# A minibinder against a Solanaceae reverse transcriptase zinc-binding domain protein

The target was a reverse transcriptase zinc-binding domain-containing protein from Solanaceae, possibly represented here by a single domain. The site was largely helical, with exposed hydrophobic side chains among lysines and other polar residues.

Target sequence: KSPVSPKYFVWNSGFLAQLFILPTKVIKIVEGLCGSYIWSGTNEITRKALLAWDRVCLPKAGGGLNIVNLKLWNKAAIAKHCWDLAHKKDKLWIRWIHTYYIKIQQMSTMPTPQQACWMVRKVIEAHGILEARQFMQTHNRSLIRQIYLHLLGDYSRVEWKTLMFNNAAKPKAKFIMWLMMHGKLMTSDRIANWKINVDTQCVMCRKAAETRDHLFGQCEFTQQVWTKMCNWMEKQFQGFTNWQQFSQWSVICAKGKTQHAQVFRMVYAEVAYHIWMERNRRIFEQKSRVWEQITKEIAYVVSVRVTPRNKLFVYSLYF

The starting binder had 65 residues, forming two helices joined by an acidic loop.

Starting sequence: MDEEEEEEREELVEFIRREMQEAAQEFFFEFFDDGDDDDDDDDVLDSLLDFVEEEIRFLRRLLRR

In silico complex, binder last:
């Protein structure tokens, strides 16, 4: 009776759903168990966990965690089989279904053959999903994923997505930036919301409470880091009153395919990483670095990691 | 009184652990799980989960102050 971690359970079930048509009852049990682990930390399935699952499964562009919605993934897998059937792929089961059930009929208008087994009926019935949009199999994108995203429907796009793509920063730096943008880093103001006595003073400047907004944007220490790095990148750093302004500024600077934008994406991630690590170092090791030293380290890391395309550009910048 | 605060601290630690583990999984799926068979991708997720445990150790020390 070993507990299976939610990540392996969802991962393995997503693989199986790609290969097999899963009954709705099985899908609900899997989602309930994963939702219970995510929201409550127990095996007990709760109504709250089930109701929140659809929002958790939204892609990152819509603010979700991009965890696979097994119900919709299974529908996408069934629709992919329907697509293969309509395009008459050279497989024995496809030839059998055409010979026995479809014959000369049009899949878009034929009635569901009641004499067919449950699986064949579901594949033929899935044609309606395909009629809403043309899907194309490409080298870069799986057909199942295209159909899955269509089934998710409309979602609000998160503007800071630009910062994450085509970003050569260290994986840990990008992960820290991901946590920062989601508000998932455990700043002391978040700890103070629990029944726990904790010092909330920012260890970087010692002049304000540590919040995400302060630590990464408003703190005088961090503003000196930003000002230096922006001057290096030939950009102007502007003060911010709230996170929305800071986030919008970062999206504007990161937008596009220019060398300036690509280097900005790297610098943004590395600043977030180095500020968080310095904050932890000051708290845990009681050692500190001046902001100038941090900027030199960031510039070094960026210079070493930048793509060949941008290497001469970065080397031409005056630090 | 001390037991009540210690329970709250442990609840916070486990809440944050779950939150960061979920974030690591989603970050990995979004940027490193594109369907190819690159063995190095498994090392990335393990490294992120190890980093989460390092952050949890820092949190525990912060709470003991």
């Amino acid at each position: 009776k070993s507990p299976v971690s939610p990540k392996y359970f969802v991962w393995n079930s997503g693989f199986l759903a790609q290969l097999f048509i899963l009954p709705t009852k099985v899908i609900k049990i899997v989602e309930g168990l994963c939702g219970s682990y995510i929201w409550s930390g127990t095996n007990e399935i709760t109504r709250k966990a089930l109701l929140a699952w659809d929002r958790v499964c939204l892609p990152k562009a819509g603010g979700g965690l991009n965890i696979v919605n097994l119900k919709l993934w299974n529908k996408a897998a069934i629709a992919k089989h329907c697509w293969d059937l309509a395009h008459k792929k050279d497989k024995l089961w496809i030839r059998w279904i055409h010979t026995y059930y479809i014959k000369i009929q049009q899949m878009s208008t034929m009635p569901t053959p009641q004499q067919a087994c449950w699986m064949v009926r579901k594949v033929i019935e899935a044609h309606g999903i395909l009629e809403a949009r043309q899907f194309m199999q490409t080298h870069n994108r799986s057909l199942i994923r295209q159909i899955y995203l269509h089934l998710l429907g409309d979602y609000s796009r998160v503007e800071w997505k630009t910062l994450m793509f085509n970003n050569a920063a260290k994986p840990k730096a990008k992960f820290i930036m991901w946590l920062m943008m989601h508000g998932k880093l455990m700043t002391s103001d978040r700890i103070a919301n629990w029944k726990i006595n904790v010092d909330t003073q920012c260890v970087m400047c010692r002049k304000a409470a540590e919040t995400r907004d302060h630590l990464f944007g408003q703190c005088e220490f961090t503003q000196q880091v930003w000002t230096k790095m922006c001057n290096w990148m030939e950009k102007q750093f502007q003060g911010f009153t709230n996170w929305q302004q800071f986030s919008q500024w970062s999206v504007i600077c990161a937008k596009g395919k220019t060398q300036h934008a690509q280097v900005f994406r790297m610098v943004y991630a590395e600043v977030a990483y180095h500020i968080w690590m310095e904050r932890n170092r000051r708290i845990f090791e009681q050692k500190s670095r001046v902001w100038e030293q941090i900027t030199k380290e960031i510039a070094y890391v960026v210079s070493v990691r930048v793509t060949p395309r941008n290497k001469l550009f970065v080397y031409s910048l005056y630090f | 009184m001390d037991e009540e605060e210690e329970e709250e601290r442990e609840e916070l630690v486990e809440f944050i652990r779950r939150e960061m583990q979920e974030a690591a999984q989603e970050f990995f799926f979004e940027f490193f799980d594109d369907g190819d068979d690159d063995d190095d991708d498994d090392d990335v997720l393990d490294s992120l989960l190890d980093f989460v445990e390092e952050e949890i150790r820092f949190l525990r020390r912060l709470l003991r102050r």

All structures and binding outcomes here were computed, not measured. Each candidate was built from the current lead and compared with it.

## 1. E30F and L59N

In our computational screen, E30F with L59N was predicted to weaken binding. Binder E30 had only grazed target F165, while L59 had rested on target I191. The candidate had no reliable pose, so neither edit could be blamed individually, and the starting design remained the current lead.

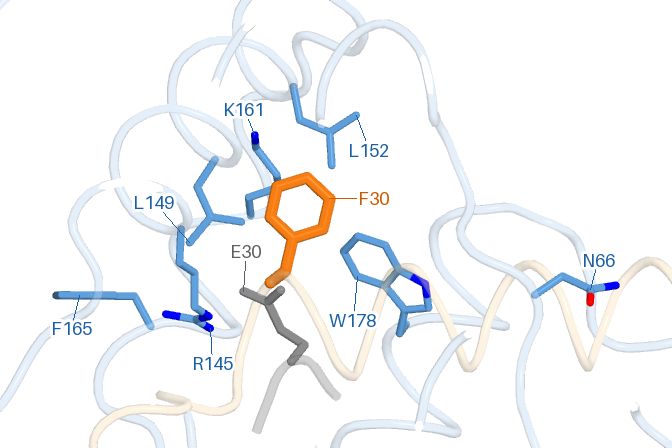
E30F near target K161, F165 and W178, with the old side chain gray, the new one orange and target residues blue. Throughout, dashed lines are the polar contacts of just the one model drawn; the description keeps to bonds found in a majority of the models.

## 2. F32Y

Our model estimated that F32Y boosted binding. The phenylalanine had merely brushed target P171. In a shifted pose, tyrosine packed against P171 and K174 and hydrogen-bonded to K174, while binder E30 reached target Y155. The added hydroxyl probably gave the ring a polar anchor. This candidate became the current lead.

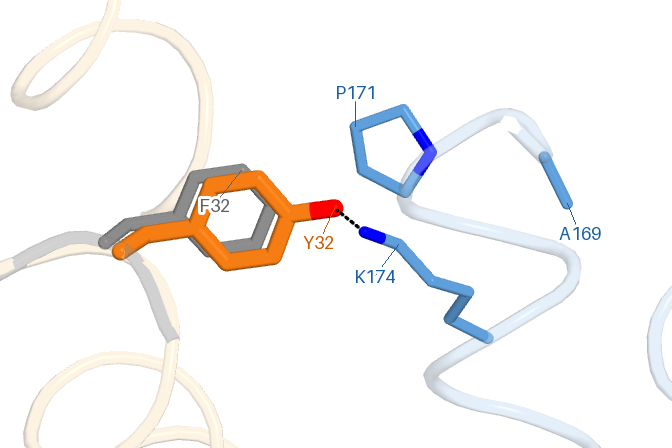
F32Y beside target P171 and K174, with the old binder laid onto the new pose.

## 3. Y32E

Y32E was classified as affinity-reducing in the prediction. Glutamate might have paired with target K174, but it kept no stable contact, losing both the packing and the hydrogen bond of tyrosine. Charge apparently could not replace the ring, and Y32 stayed.

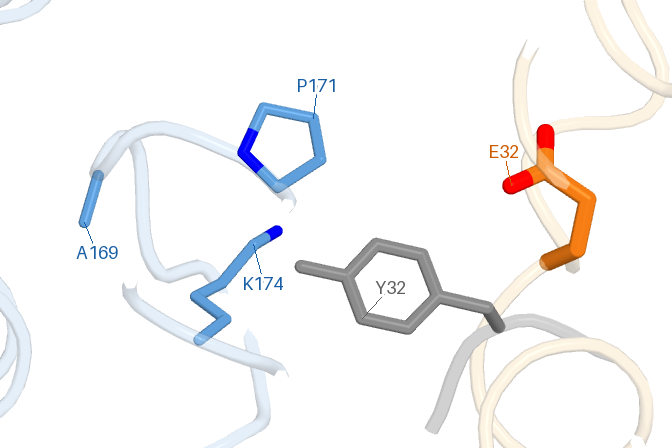
Y32E beside target P171 and K174.

## 4. F29W

F29W was expected to leave binding about as it was. The binder's ring moved from target Y155 to target W39, and binder E30 also left Y155. Trading one aromatic partner for another seemed to bring no net benefit, and the edit was not kept.

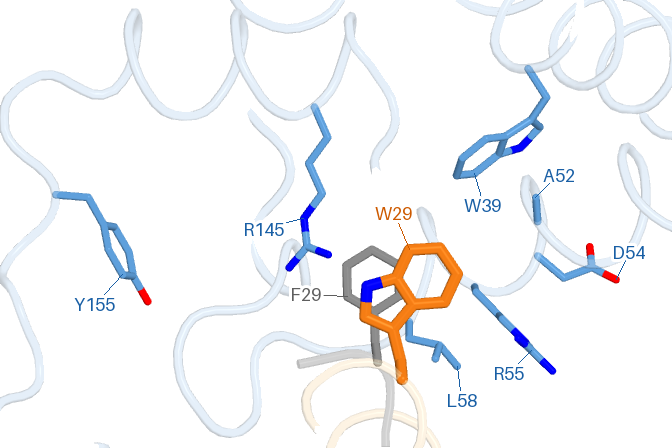
F29W with target W39 and Y155.

## 5. L48Q

The screen predicted that L48Q would weaken binding sharply. Leucine had lain against target K172 and F175, and with glutamine no dependable pose emerged. A polar amide was probably a poor cover for the F175 ring, so L48 was retained.

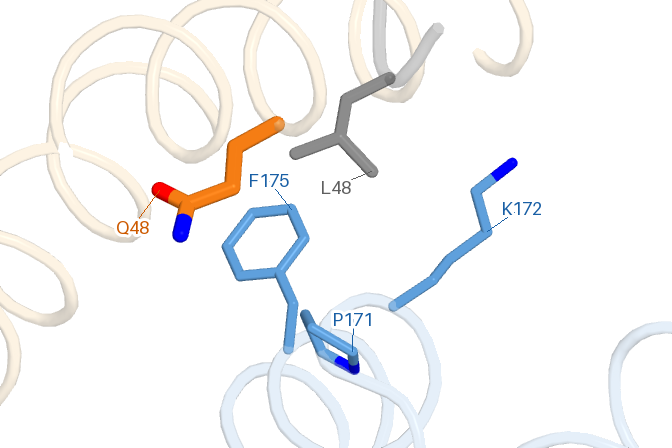
L48Q near target P171, K172 and F175.

## 6. F51E

The model estimated that F51E diminished binding. Phenylalanine had spanned target K172, F175, I176 and M277. Glutamate still touched F175 and formed a salt bridge with K172, but lost the other two. As the pose moved, binder E55 also lost its hydrogen bond to target N280. The ion pair and small gains elsewhere apparently did not repay these losses, and F51 stayed.

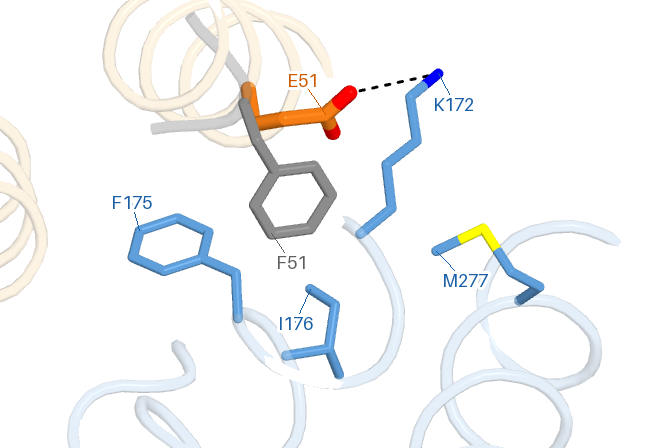
F51E among target K172, F175, I176 and M277.

## 7. L45A and L62E

The computed classification of L45A with L62E was strongly affinity-reducing. Binder L45 had made no consistent target contact, and L62 had only skimmed target I191, R279 and I283. No credible pose remained. Weaker packing within the binder or a misplaced charge could have been responsible, but the contacts did not decide the matter. Both edits were dropped.

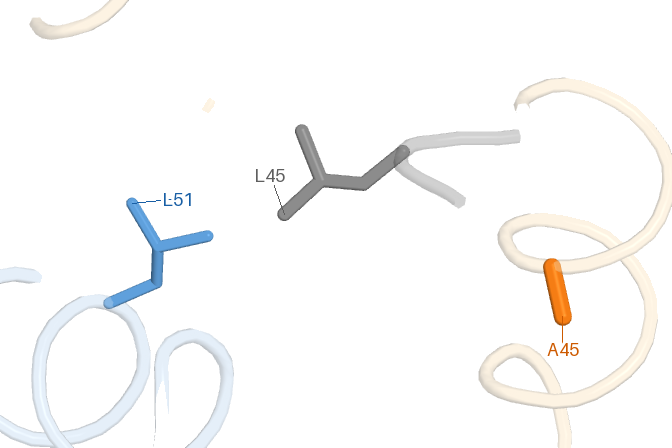
L45A near target L51, with the variant laid onto the earlier design's pose.

## 8. R65L

R65L was expected to improve binding. The terminal arginine had hydrogen-bonded to the backbone of target I283, whereas leucine made no lasting contact. Any benefit was therefore probably indirect. In the new pose, binder E55 packed against target W276, binder L59 reached target M186, and binder R61 hydrogen-bonded to the backbone of target F284, although binder E30 left target Y155. The candidate became the current lead.

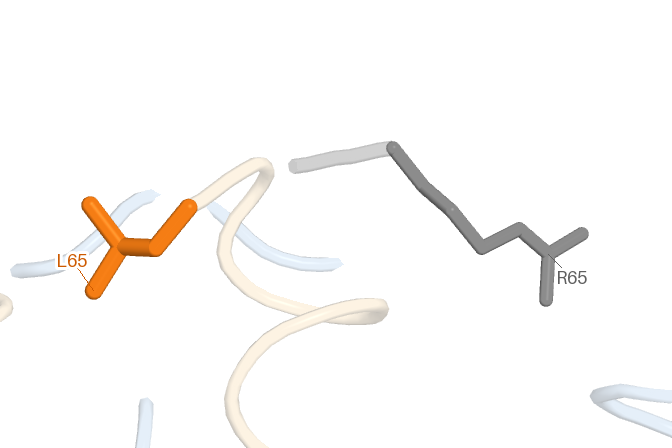
R65L, with the old binder laid onto the new pose and no target residue close enough to draw.

## 9. A23Y

In the screen, A23Y was predicted to weaken binding. Alanine had sat lightly against target F175, W178, L179 and K184. Tyrosine packed against the last three and H182, and made a backbone hydrogen bond to W178. Despite these and other gains, binder L12 lost target I196 and binder L59 lost target M186. The large ring may have levered the helices away from those residues. A23 was kept.

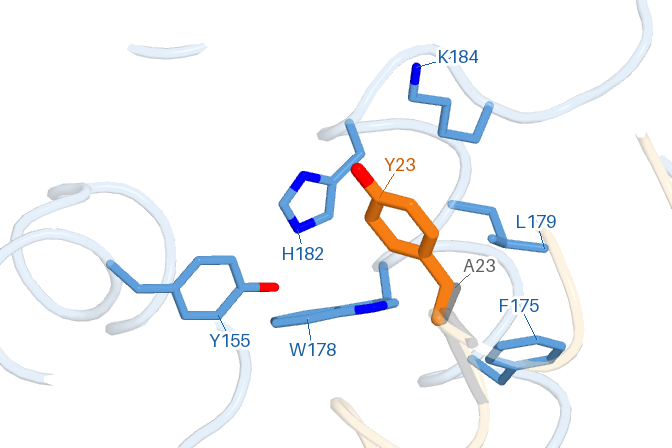
A23Y among target W178, L179, H182 and K184, with the old binder laid onto the new pose.

## 10. F51N and R61L

Our model estimated that F51N with R61L greatly diminished binding. Asparagine, like glutamate before it, failed to reach target I176 and M277. Leucine still touched target F284 but could not donate arginine's hydrogen bond. Binder Y32 and E55 lost their hydrogen bonds to target K174 and N280 as well. The blame could not be divided between the edits, and neither was kept.

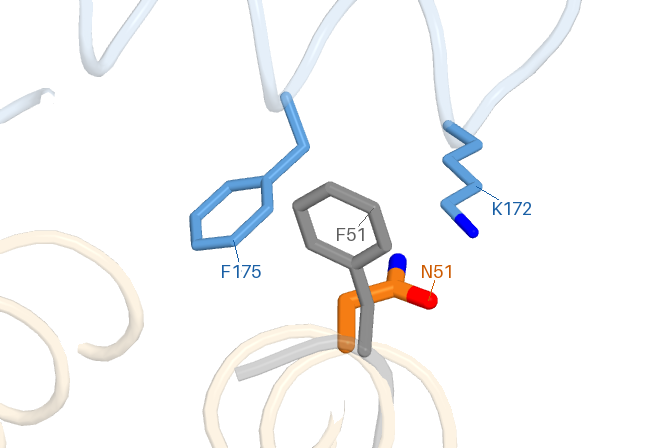
F51N beside target K172 and F175, with the old binder laid onto the new pose.

## 11. G35N

The prediction classed G35N as essentially affinity-neutral. Neither residue at this binder loop position engaged the target steadily, which probably explained the indifference. The current lead was unchanged.

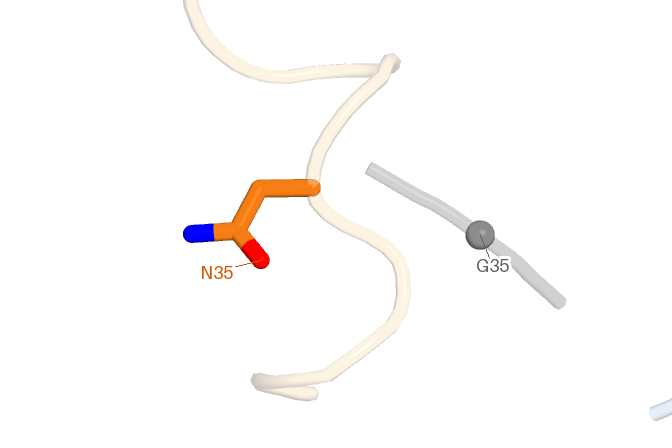
G35N, with the old binder laid onto the new pose and no target residue near enough to show.

## 12. L62H

L62H was expected to weaken binding. Leucine had packed against target I191 and F284, while histidine settled on V198 and I283 instead. The more polar ring seemed less suited to this hydrophobic patch, and L62 stayed.

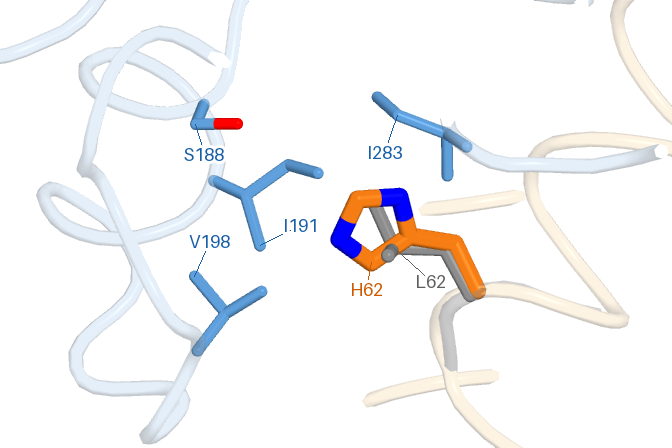
L62H near target I191, V198 and I283, with the old binder laid onto the new pose.

## 13. V44W

The screen predicted much weaker binding for V44W. Valine had just reached target P171. Tryptophan found no steady partner, and binder Y32 lost its hold on target P171 and K174. The indole was probably too bulky for this corner and displaced its neighbor. The edit was discarded.

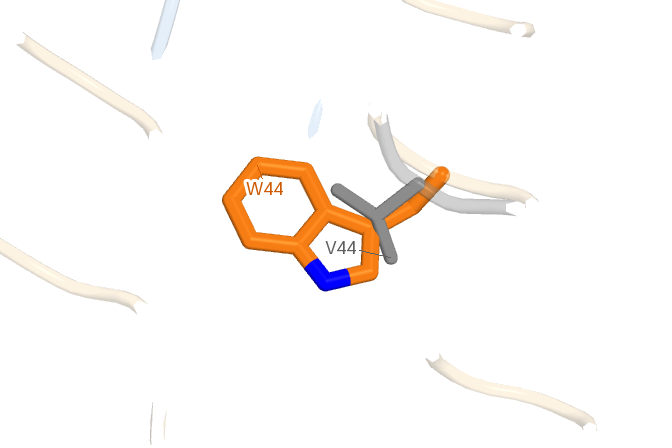
V44W, with the old binder laid onto the new pose and no target residue within drawing range.

## 14. D34L and L59W

The model estimated that D34L with L59W diminished binding substantially. Binder position 34 stayed clear of the target, and tryptophan met the same target residues as leucine, M186 and I191. Helix 1 gained some packing, but helix 2 lost the contacts of E55 with target W276 and L62 with target I191, along with R61's hydrogen bond to target F284. Crowding at position 59 was plausible, though a loop effect could not be excluded. Neither edit was kept.

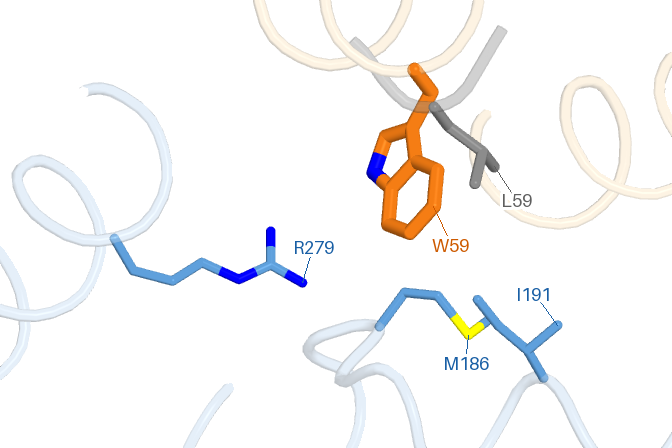
L59W near target M186, I191 and R279.

## 15. V44I and F58N

V44I with F58N received a computed classification of affinity-enhancing. Isoleucine turned valine's glancing touch on target P171 into real packing, and asparagine still lay against target F284, as phenylalanine had. A modest extension may have fitted where tryptophan had not, but neither edit was tested alone. Both passed into the current lead.

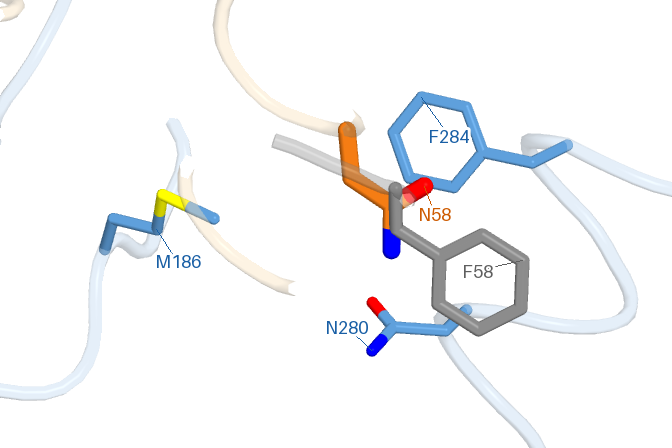
F58N near target M186, N280 and F284.

## 16. M20L and Q21R

M20L with Q21R was expected to leave binding roughly as it was. Leucine packed against target L179, which methionine had only grazed, and position 21 stayed out of contact. Binder E26 gained target W178 while binder L59 lost target M186, so the changes may have cancelled. The pair was not adopted.

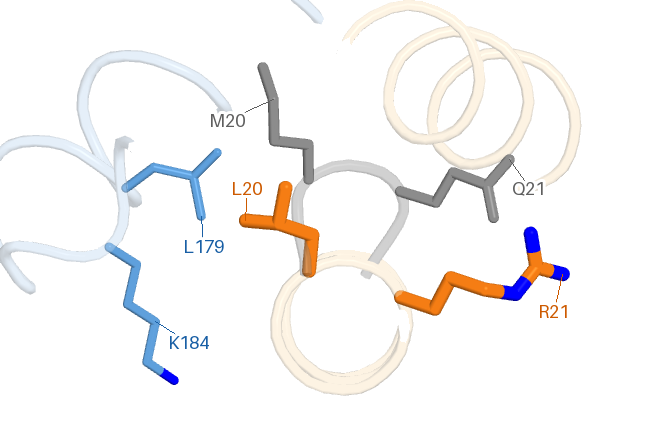
M20L and Q21R near target L179 and K184.

## What the target wanted from a binder

The best design was candidate 15, carrying F32Y, V44I, F58N and R65L. It had a confidently modelled interface and was predicted to bind far better than the start.

Final sequence: MDEEEEEEREELVEFIRREMQEAAQEFFFEFYDDGDDDDDDDDILDSLLDFVEEEIRNLRRLLRL

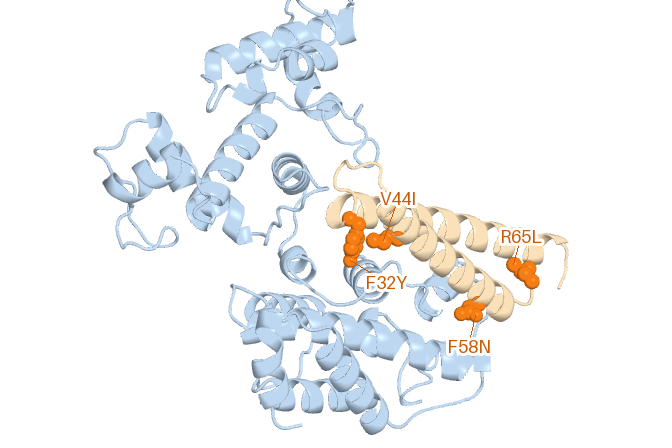
The final complex, with the target pale blue, the binder pale orange and side chains that differ from the start as orange spheres.

The predictions favored hydrophobic cover around target F175, supplied by binder L48 and an aromatic F51, which also reached target I176. Nearby, target P171 and K174 suited a hydrogen-bonding ring at binder position 32 and a medium-sized aliphatic residue at 44. Leucines at binder 59 and 62 suited target M186, I191 and F284, while position 58 needed no ring and 65 did better as leucine than arginine.

Other modelled contacts went untested by direct edits. Binder L12, F15 and I16 covered the patch of target M186, I191, W194 and I196, and binder F27 and F31 covered target M164 and W178. Binder E19 paired with target R190, and binder E55 hydrogen-bonded to target W276 and N280.

The predictions argued against polar replacements at binder 48, 51 and 62, against glutamate at 32, and against large rings at 23, 44 and possibly 59. New local contacts tended not to pay when established ones were lost elsewhere.